# Fitting a minibinder to cytidine deaminase

An exposed strand poses a chemical problem: its backbone can hydrogen-bond with water as readily as with another protein. At this site on cytidine deaminase, a binder must compete with that water while accommodating a mixture of greasy and acidic side chains.

The target sequence is: MSDDFRDLFAAAAAVRERSHSPYSRYPVGAAIRTTDGVVFVGCNVENASYPEGTCAEAGAIAAMVSASEHPPKIAEIVTMTSGETPGTPCGGCRQRIREFATTDTVIHACTVDGAVLTLSMDELLPASFGPERLLE

The starting minibinder, 71 residues long, is: GINVEFFEKGAAAAFAIAAYYILNGDKVTLKKPDGKVDEKDKDKYFEKILKEVGDEELAKELLKKVWKLAQ

In silico complex, binder last:
Amino acid sequence: MSDDFRDLFAAAAAVRERSHSPYSRYPVGAAIRTTDGVVFVGCNVENASYPEGTCAEAGAIAAMVSASEHPPKIAEIVTMTSGETPGTPCGGCRQRIREFATTDTVIHACTVDGAVLTLSMDELLPASFGPERLLE
Amino acid sequence: GINVEFFEKGAAAAFAIAAYYILNGDKVTLKKPDGKVDEKDKDKYFEKILKEVGDEELAKELLKKVWKLAQ
């Protein structure tokens, strides 16, 4: 594992501890490294009105976009779960990641005990609808 | 293909993930860059796979397949 991956893994693990997940008891952390090398984090924030909850990936993306002068791109993202269930980003979060992905974007779905599932963007969301279909 | 890796104590979770994707018909690789597969923990790996698939005989078959991948 690279030093960049280990830093991202640690960041996702740390932010996961700040999750607001009282209803599911399933805390999730996410850490993004942009193509410019900057790291952003987020954790899931549940809501008593369940449809109003937001995933960890959405939080990390919000932080990334808020801090960026120009449209950012994701080089690498780690999600961090407990490992009680095999976890990959939910369908909505896959589309959110896709919005800022390149062909080289790598997704690591990790557990706190050290299991790593690594996917390309095409493996995560095949035949996806992306911004290139709307922007000219 | 589906690429699964593990390090430290992540082997059991990685076995369950690999088994899940094998069952779905995916081509799976399992790499151990910094981790070790400990044979004395084989029951833990079986239990994780069994929890995922819910069938003892299927879990035994999947454990055999994932064990070969981990070698």

All structures here, and all judgments of whether a change helps, hurts or preserves binding, are computed rather than measured.

At the start, binder N3, E5, F7 and G10 form backbone hydrogen bonds with target T118, V116, G114 and D113, respectively. Each step changes the parent sequence, meaning the best binder so far.

## F to Q at position 7, I to Y at position 17

Is binding tighter, looser or the same with these changes? Looser, by prediction. Binder F7, in a loop, rests against target M1, F9 and G114, while I17 in the binder's first helix meets target P86 and L117. The variant cannot be placed reliably. Polar glutamine may suit the greasy patch poorly, or tyrosine may crowd its neighbors.

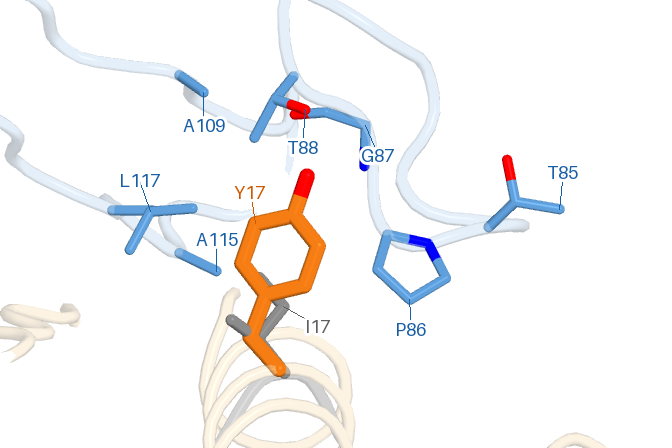
I to Y at position 17 is overlaid on the parent's pose near target P86 and L117, with the old side chain gray, the new one orange and target residues blue. Dashes in these pictures mark polar contacts in a single prediction; the text counts only contacts that most of the models share.

## E to Y at position 5, K to E at position 48

Does this pair disrupt association with the target? Yes, the prediction says so. E5, on the binder's first strand, touches target M1, and K48, on its second helix, hydrogen-bonds to the backbone of target G83. No dependable complex emerges, but glutamate could not donate that bond and might be repelled by target E84.

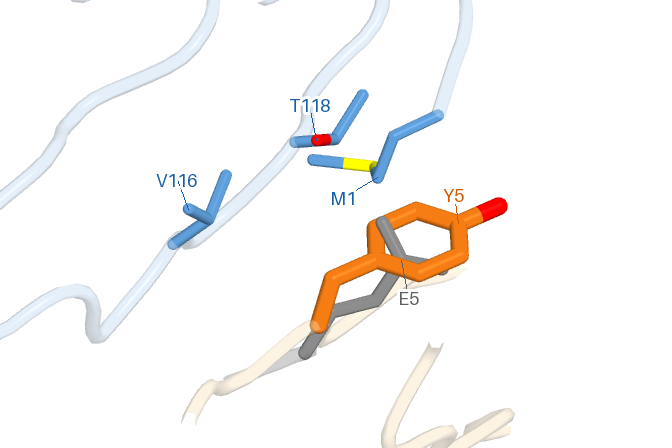
E to Y at position 5 appears with target M1, V116 and T118.

## E to W at position 5, G to E at position 10

Would swapping the parent sequence for this variant improve our hit? No, it is a predicted setback, with the binder's placement uncertain. Tryptophan adds bulk where E5 meets target M1. The loop's backbone bond to target D113 may also depend on a shape that glycine adopts more easily than glutamate.

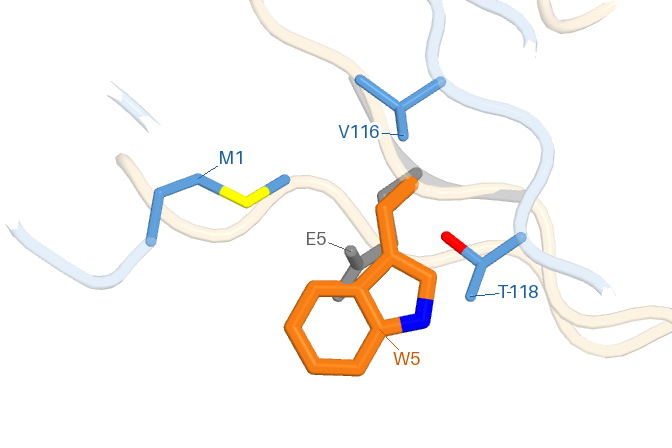
E to W at position 5 is overlaid on the parent's pose beside target M1, V116 and T118.

## E to F at position 5, K to R at position 9

Can you order this variant without worrying about losing binding? No, binding is expected to drop. The residue beside target M1 becomes aromatic, while binder position 9, which only grazes target D113, stays positive. The old contacts do not explain the loss, and the new ones are unresolved.

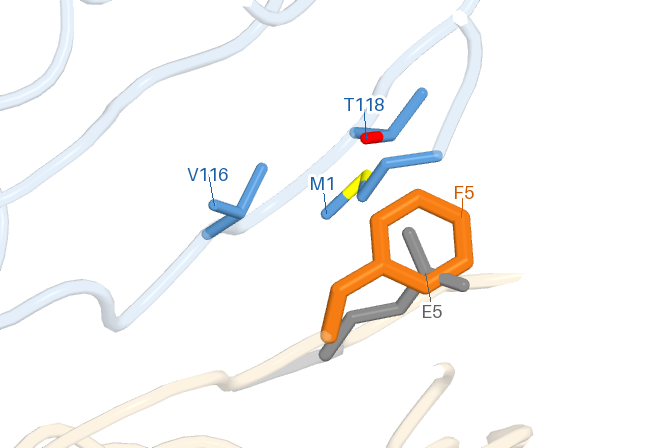
E to F at position 5 is drawn with target M1, V116 and T118.

## N to R at position 3, V to R at position 4

What is your verdict: tighter, looser or unchanged? Computed binding is looser, with no trustworthy arrangement of the chains. Binder N3 pairs with target T118, and V4 brushes target V116 and L117. Losing strand-favoring valine and adding adjacent positive charges may unsettle this pairing.

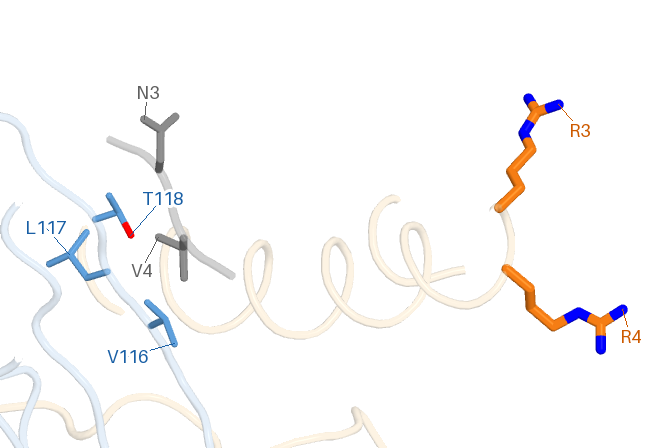
N to R at position 3 and V to R at position 4 are overlaid on the parent's pose along target V116, L117 and T118.

## E to L at position 5, K to H at position 48

Is association disrupted here? Yes, modelled association weakens, and the bound geometry is unclear. Leucine could in principle replace glutamate against target M1, whereas histidine may be too short for lysine's bond to target G83. Neither change is tested alone.

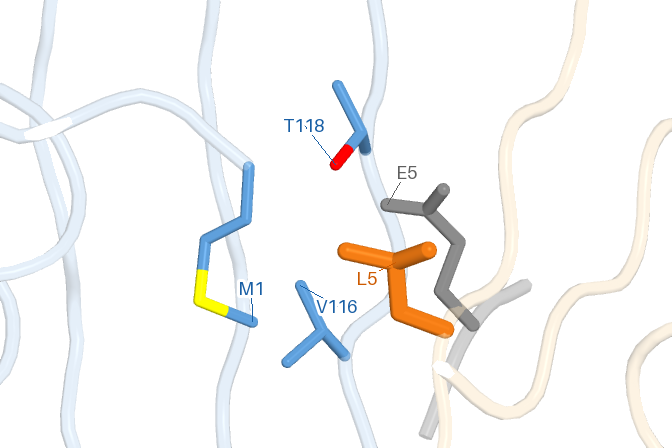
E to L at position 5 is shown near target M1, V116 and T118.

## V to S at position 4, F to E at position 7

Would this variant make a better hit than the parent sequence? No, it is predicted to be worse and finds no convincing position. Both changes replace hydrophobic side chains with polar ones. Burying a charge where binder F7 meets target M1 and F9 would probably be costly.

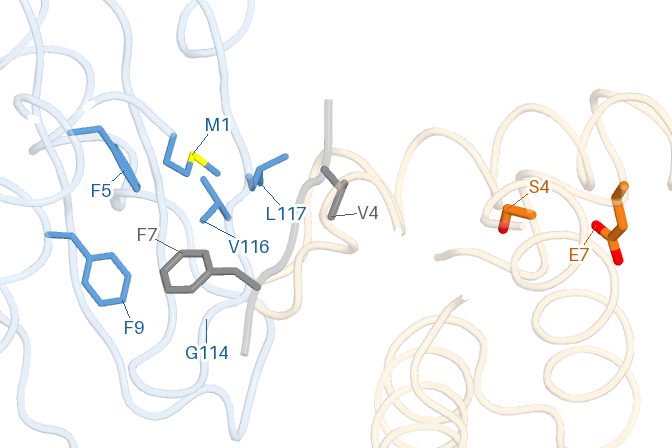
V to S at position 4 and F to E at position 7 are overlaid on the parent's pose near target M1, F5, F9 and V116.

## E to Y at position 5, P to I at position 33

Is this pair safe to order? Yes, predicted binding improves greatly, and the variant becomes the parent sequence. Binder Y5 keeps the backbone bond to target V116 and the contact with M1, and now also lies against target V116 and T118. In a binder loop, P33 has no lasting contact, but I33 touches target M1 and hydrogen-bonds through its backbone to target R6.

Broader nonpolar contact plausibly outweighs the loss of a salt bridge between binder K51 and target E84. The same tyrosine fares poorly alongside glutamate at position 48, so its companions matter and it cannot take sole credit.

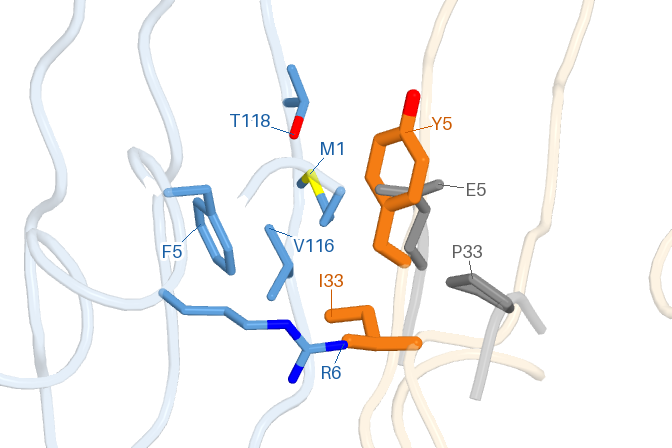
E to Y at position 5 and P to I at position 33 appear with target M1, R6, V116 and T118.

## N to H at position 3, I to T at position 17

Tighter, looser or the same this time? Tighter in the model, so both changes join the parent sequence. Binder H3 preserves the backbone bond to target T118, and T17, like isoleucine before it, touches target P86.

Elsewhere, binder K51 regains its salt bridge with target E84, while Y5 loses its packing against target V116 and I33 its bond to target R6. The restored charge pair may help, but the changed residues' own contacts do not explain the gain.

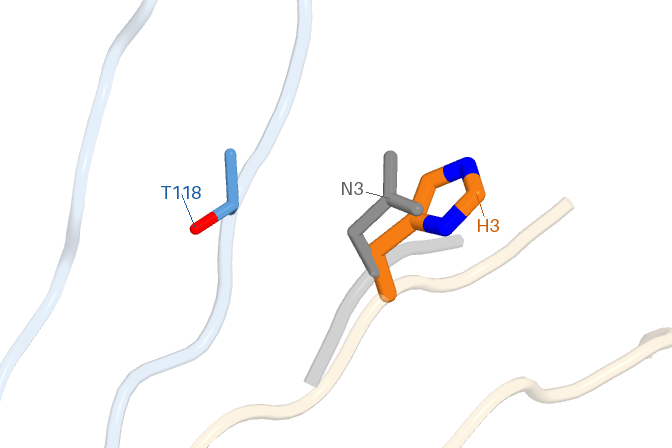
N to H at position 3 is drawn beside target T118.

## I to P at position 2, D to E at position 34

Do these changes disturb association? No, predicted association is about the same, and the parent sequence stays. Proline, like isoleucine, only skims the target, while binder E34 gains a salt bridge to target R6. Binder G1, Y5 and T17 also add contacts, a reminder that more contacts need not mean a better design.

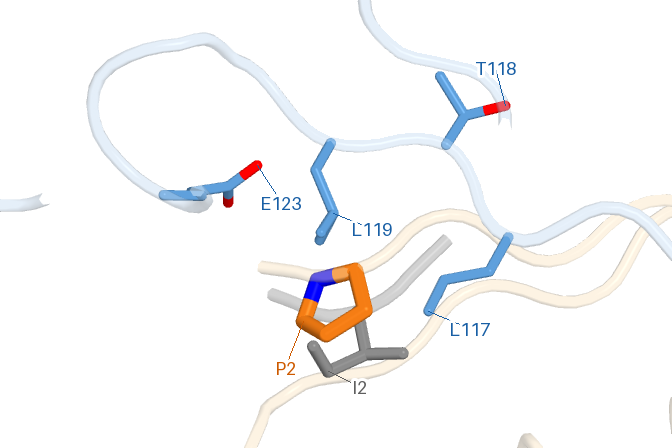
I to P at position 2 appears with target L117, T118, L119 and E123.

## F to V at position 7, K to R at position 9

Would adopting this pair improve our hit? No, it is a large computed setback. In the parent sequence, binder F7 nestles against target F5 and F9. Valine keeps the backbone bond to target G114 but reaches neither ring. Binder R9 gains a salt bridge with target D113, which apparently cannot replace the aromatic packing.

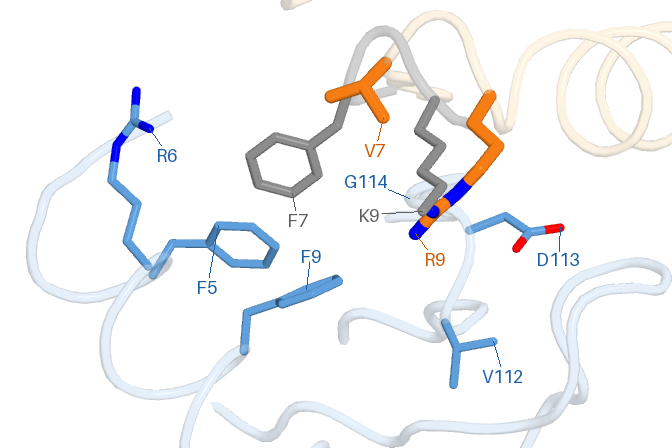
F to V at position 7 and K to R at position 9 are shown with target F5, F9, D113 and G114.

## Y to M at position 5, K to A at position 9

Could you order this one and count on keeping binding? No, a steep drop is predicted. Binder M5 holds on to target M1 and the backbone bond, but packs against target V116 instead of T118. Alanine, like lysine, hardly meets target D113. Flexible methionine may cover the strand less well than a flat ring, though the two effects are not separated.

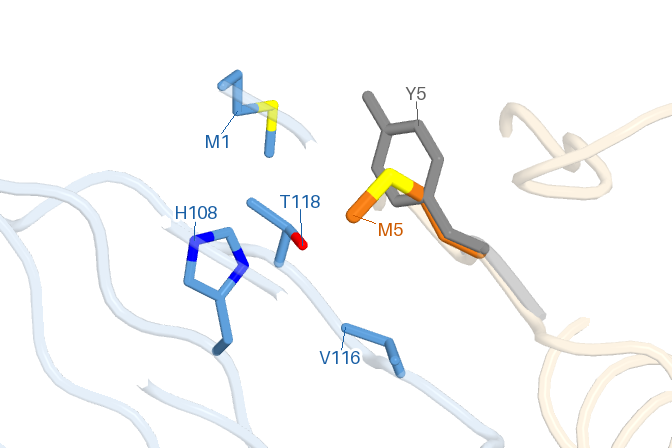
Y to M at position 5 is drawn among target M1, H108, V116 and T118.

## F to R at position 6, A to I at position 16

Does binding tighten, loosen or hold? It loosens sharply in the prediction, leaving no credible complex. Binder F6 only brushes target G114 and A115, and A16 is just within reach of target T85. Such light contacts explain little, so the changes may instead disturb the binder's fold.

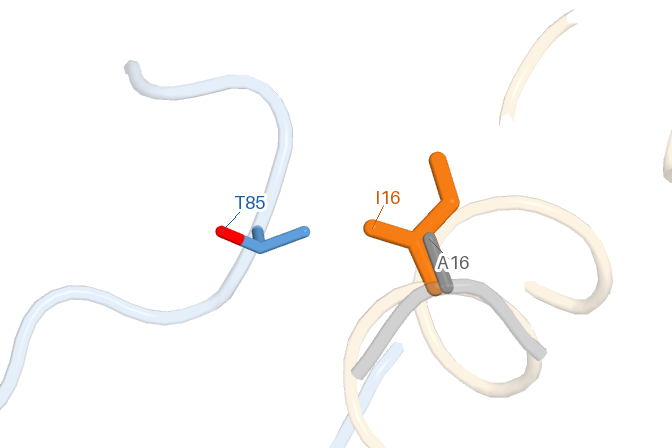
A to I at position 16 is overlaid on the parent's pose beside target T85.

## G to N at position 10, K to H at position 51

Does this pair interfere with association? Yes, severely, according to a model that cannot settle the binder's position. Asparagine may distort the loop where glycine bonds to target D113. Histidine, shorter and mostly neutral, is also unlikely to maintain lysine's salt bridge with target E84.

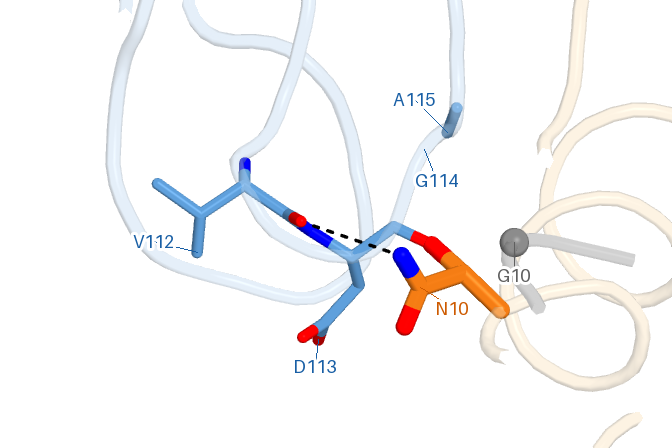
G to N at position 10 appears with target V112, D113, G114 and A115.

## A to E at position 13, Y to I at position 21

Would trading the parent sequence for this variant be an improvement? No, predicted binding is far worse. Where binder A13 makes only glancing contact, E13 presses against target E84 and T111 and hydrogen-bonds to T111, but brings its negative charge close to target D113. Along the same helix, I21 largely loses tyrosine's contact with target L117. Repulsion and lost packing may both contribute, despite contacts gained elsewhere.

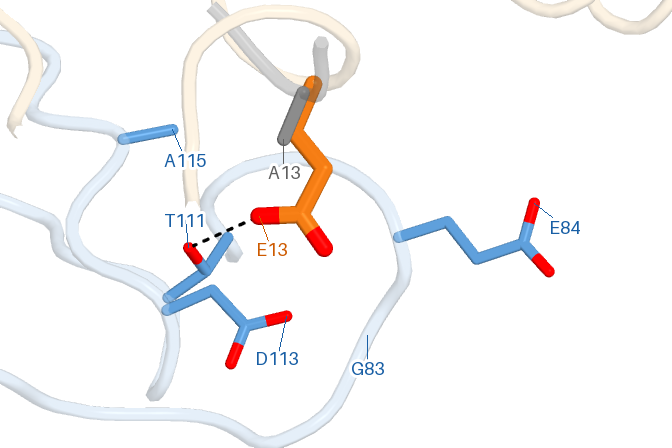
A to E at position 13 is shown near target E84, T111 and D113.

## E to K at position 52, E to K at position 61

Can these charge reversals be ordered without risk to binding? No, binding is expected to fall. Binder K52 packs against and hydrogen-bonds to target T85, which glutamate only grazes, and binder D34 gains a salt bridge with target R6. Position 61, in the third helix, has no steady contact either way. These contacts leave the decline unexplained.

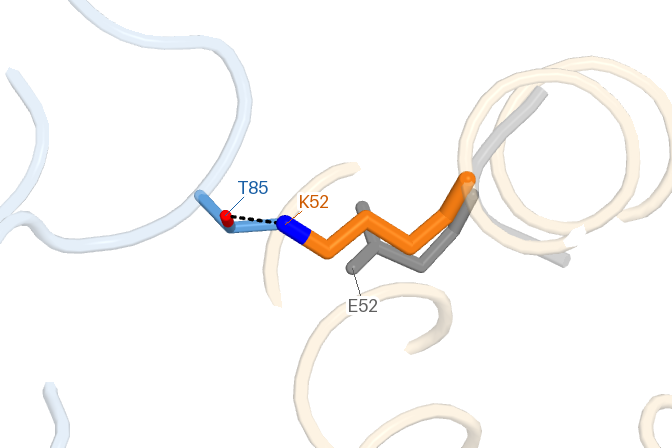
E to K at position 52 is drawn beside target T85.

## What the target wants from a binder

The best design carries H3, Y5, T17 and I33, and is predicted to bind far better than the start.

Its sequence is: GIHVYFFEKGAAAAFATAAYYILNGDKVTLKKIDGKVDEKDKDKYFEKILKEVGDEELAKELLKKVWKLAQ

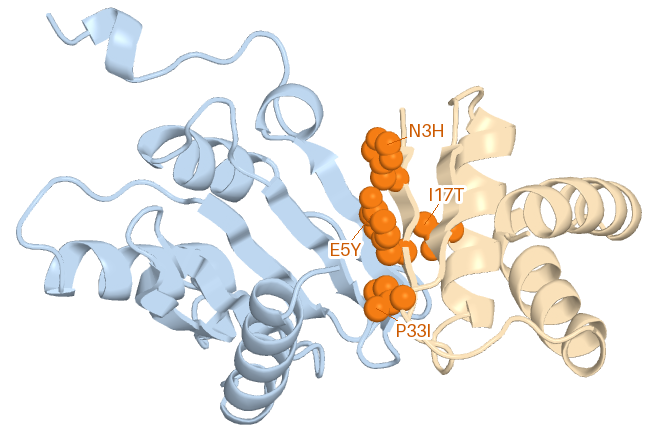
The final complex shows the target in pale blue and the binder in pale orange, with side chains that differ from the start as orange spheres.

The predictions favor backbone pairing from binder positions 3, 5, 7 and 10 to target T118, V116, G114 and D113, surrounded by nonpolar contact. That means tyrosine at 5 against target M1 and T118, phenylalanine at 7 against target F5 and F9, and a hydrophobic residue at 33 beside target M1. They also favor histidine at 3, glycine at 10, threonine at 17 against target P86, tyrosine at 21 against target L117, and lysines at 48 and 51 paired with target E84.

Because the changes come in pairs, each preference is an inference. On that basis, the predictions argue against small or polar residues at position 7, replacing the glycine or either lysine, and placing negative charge near target E84 and D113.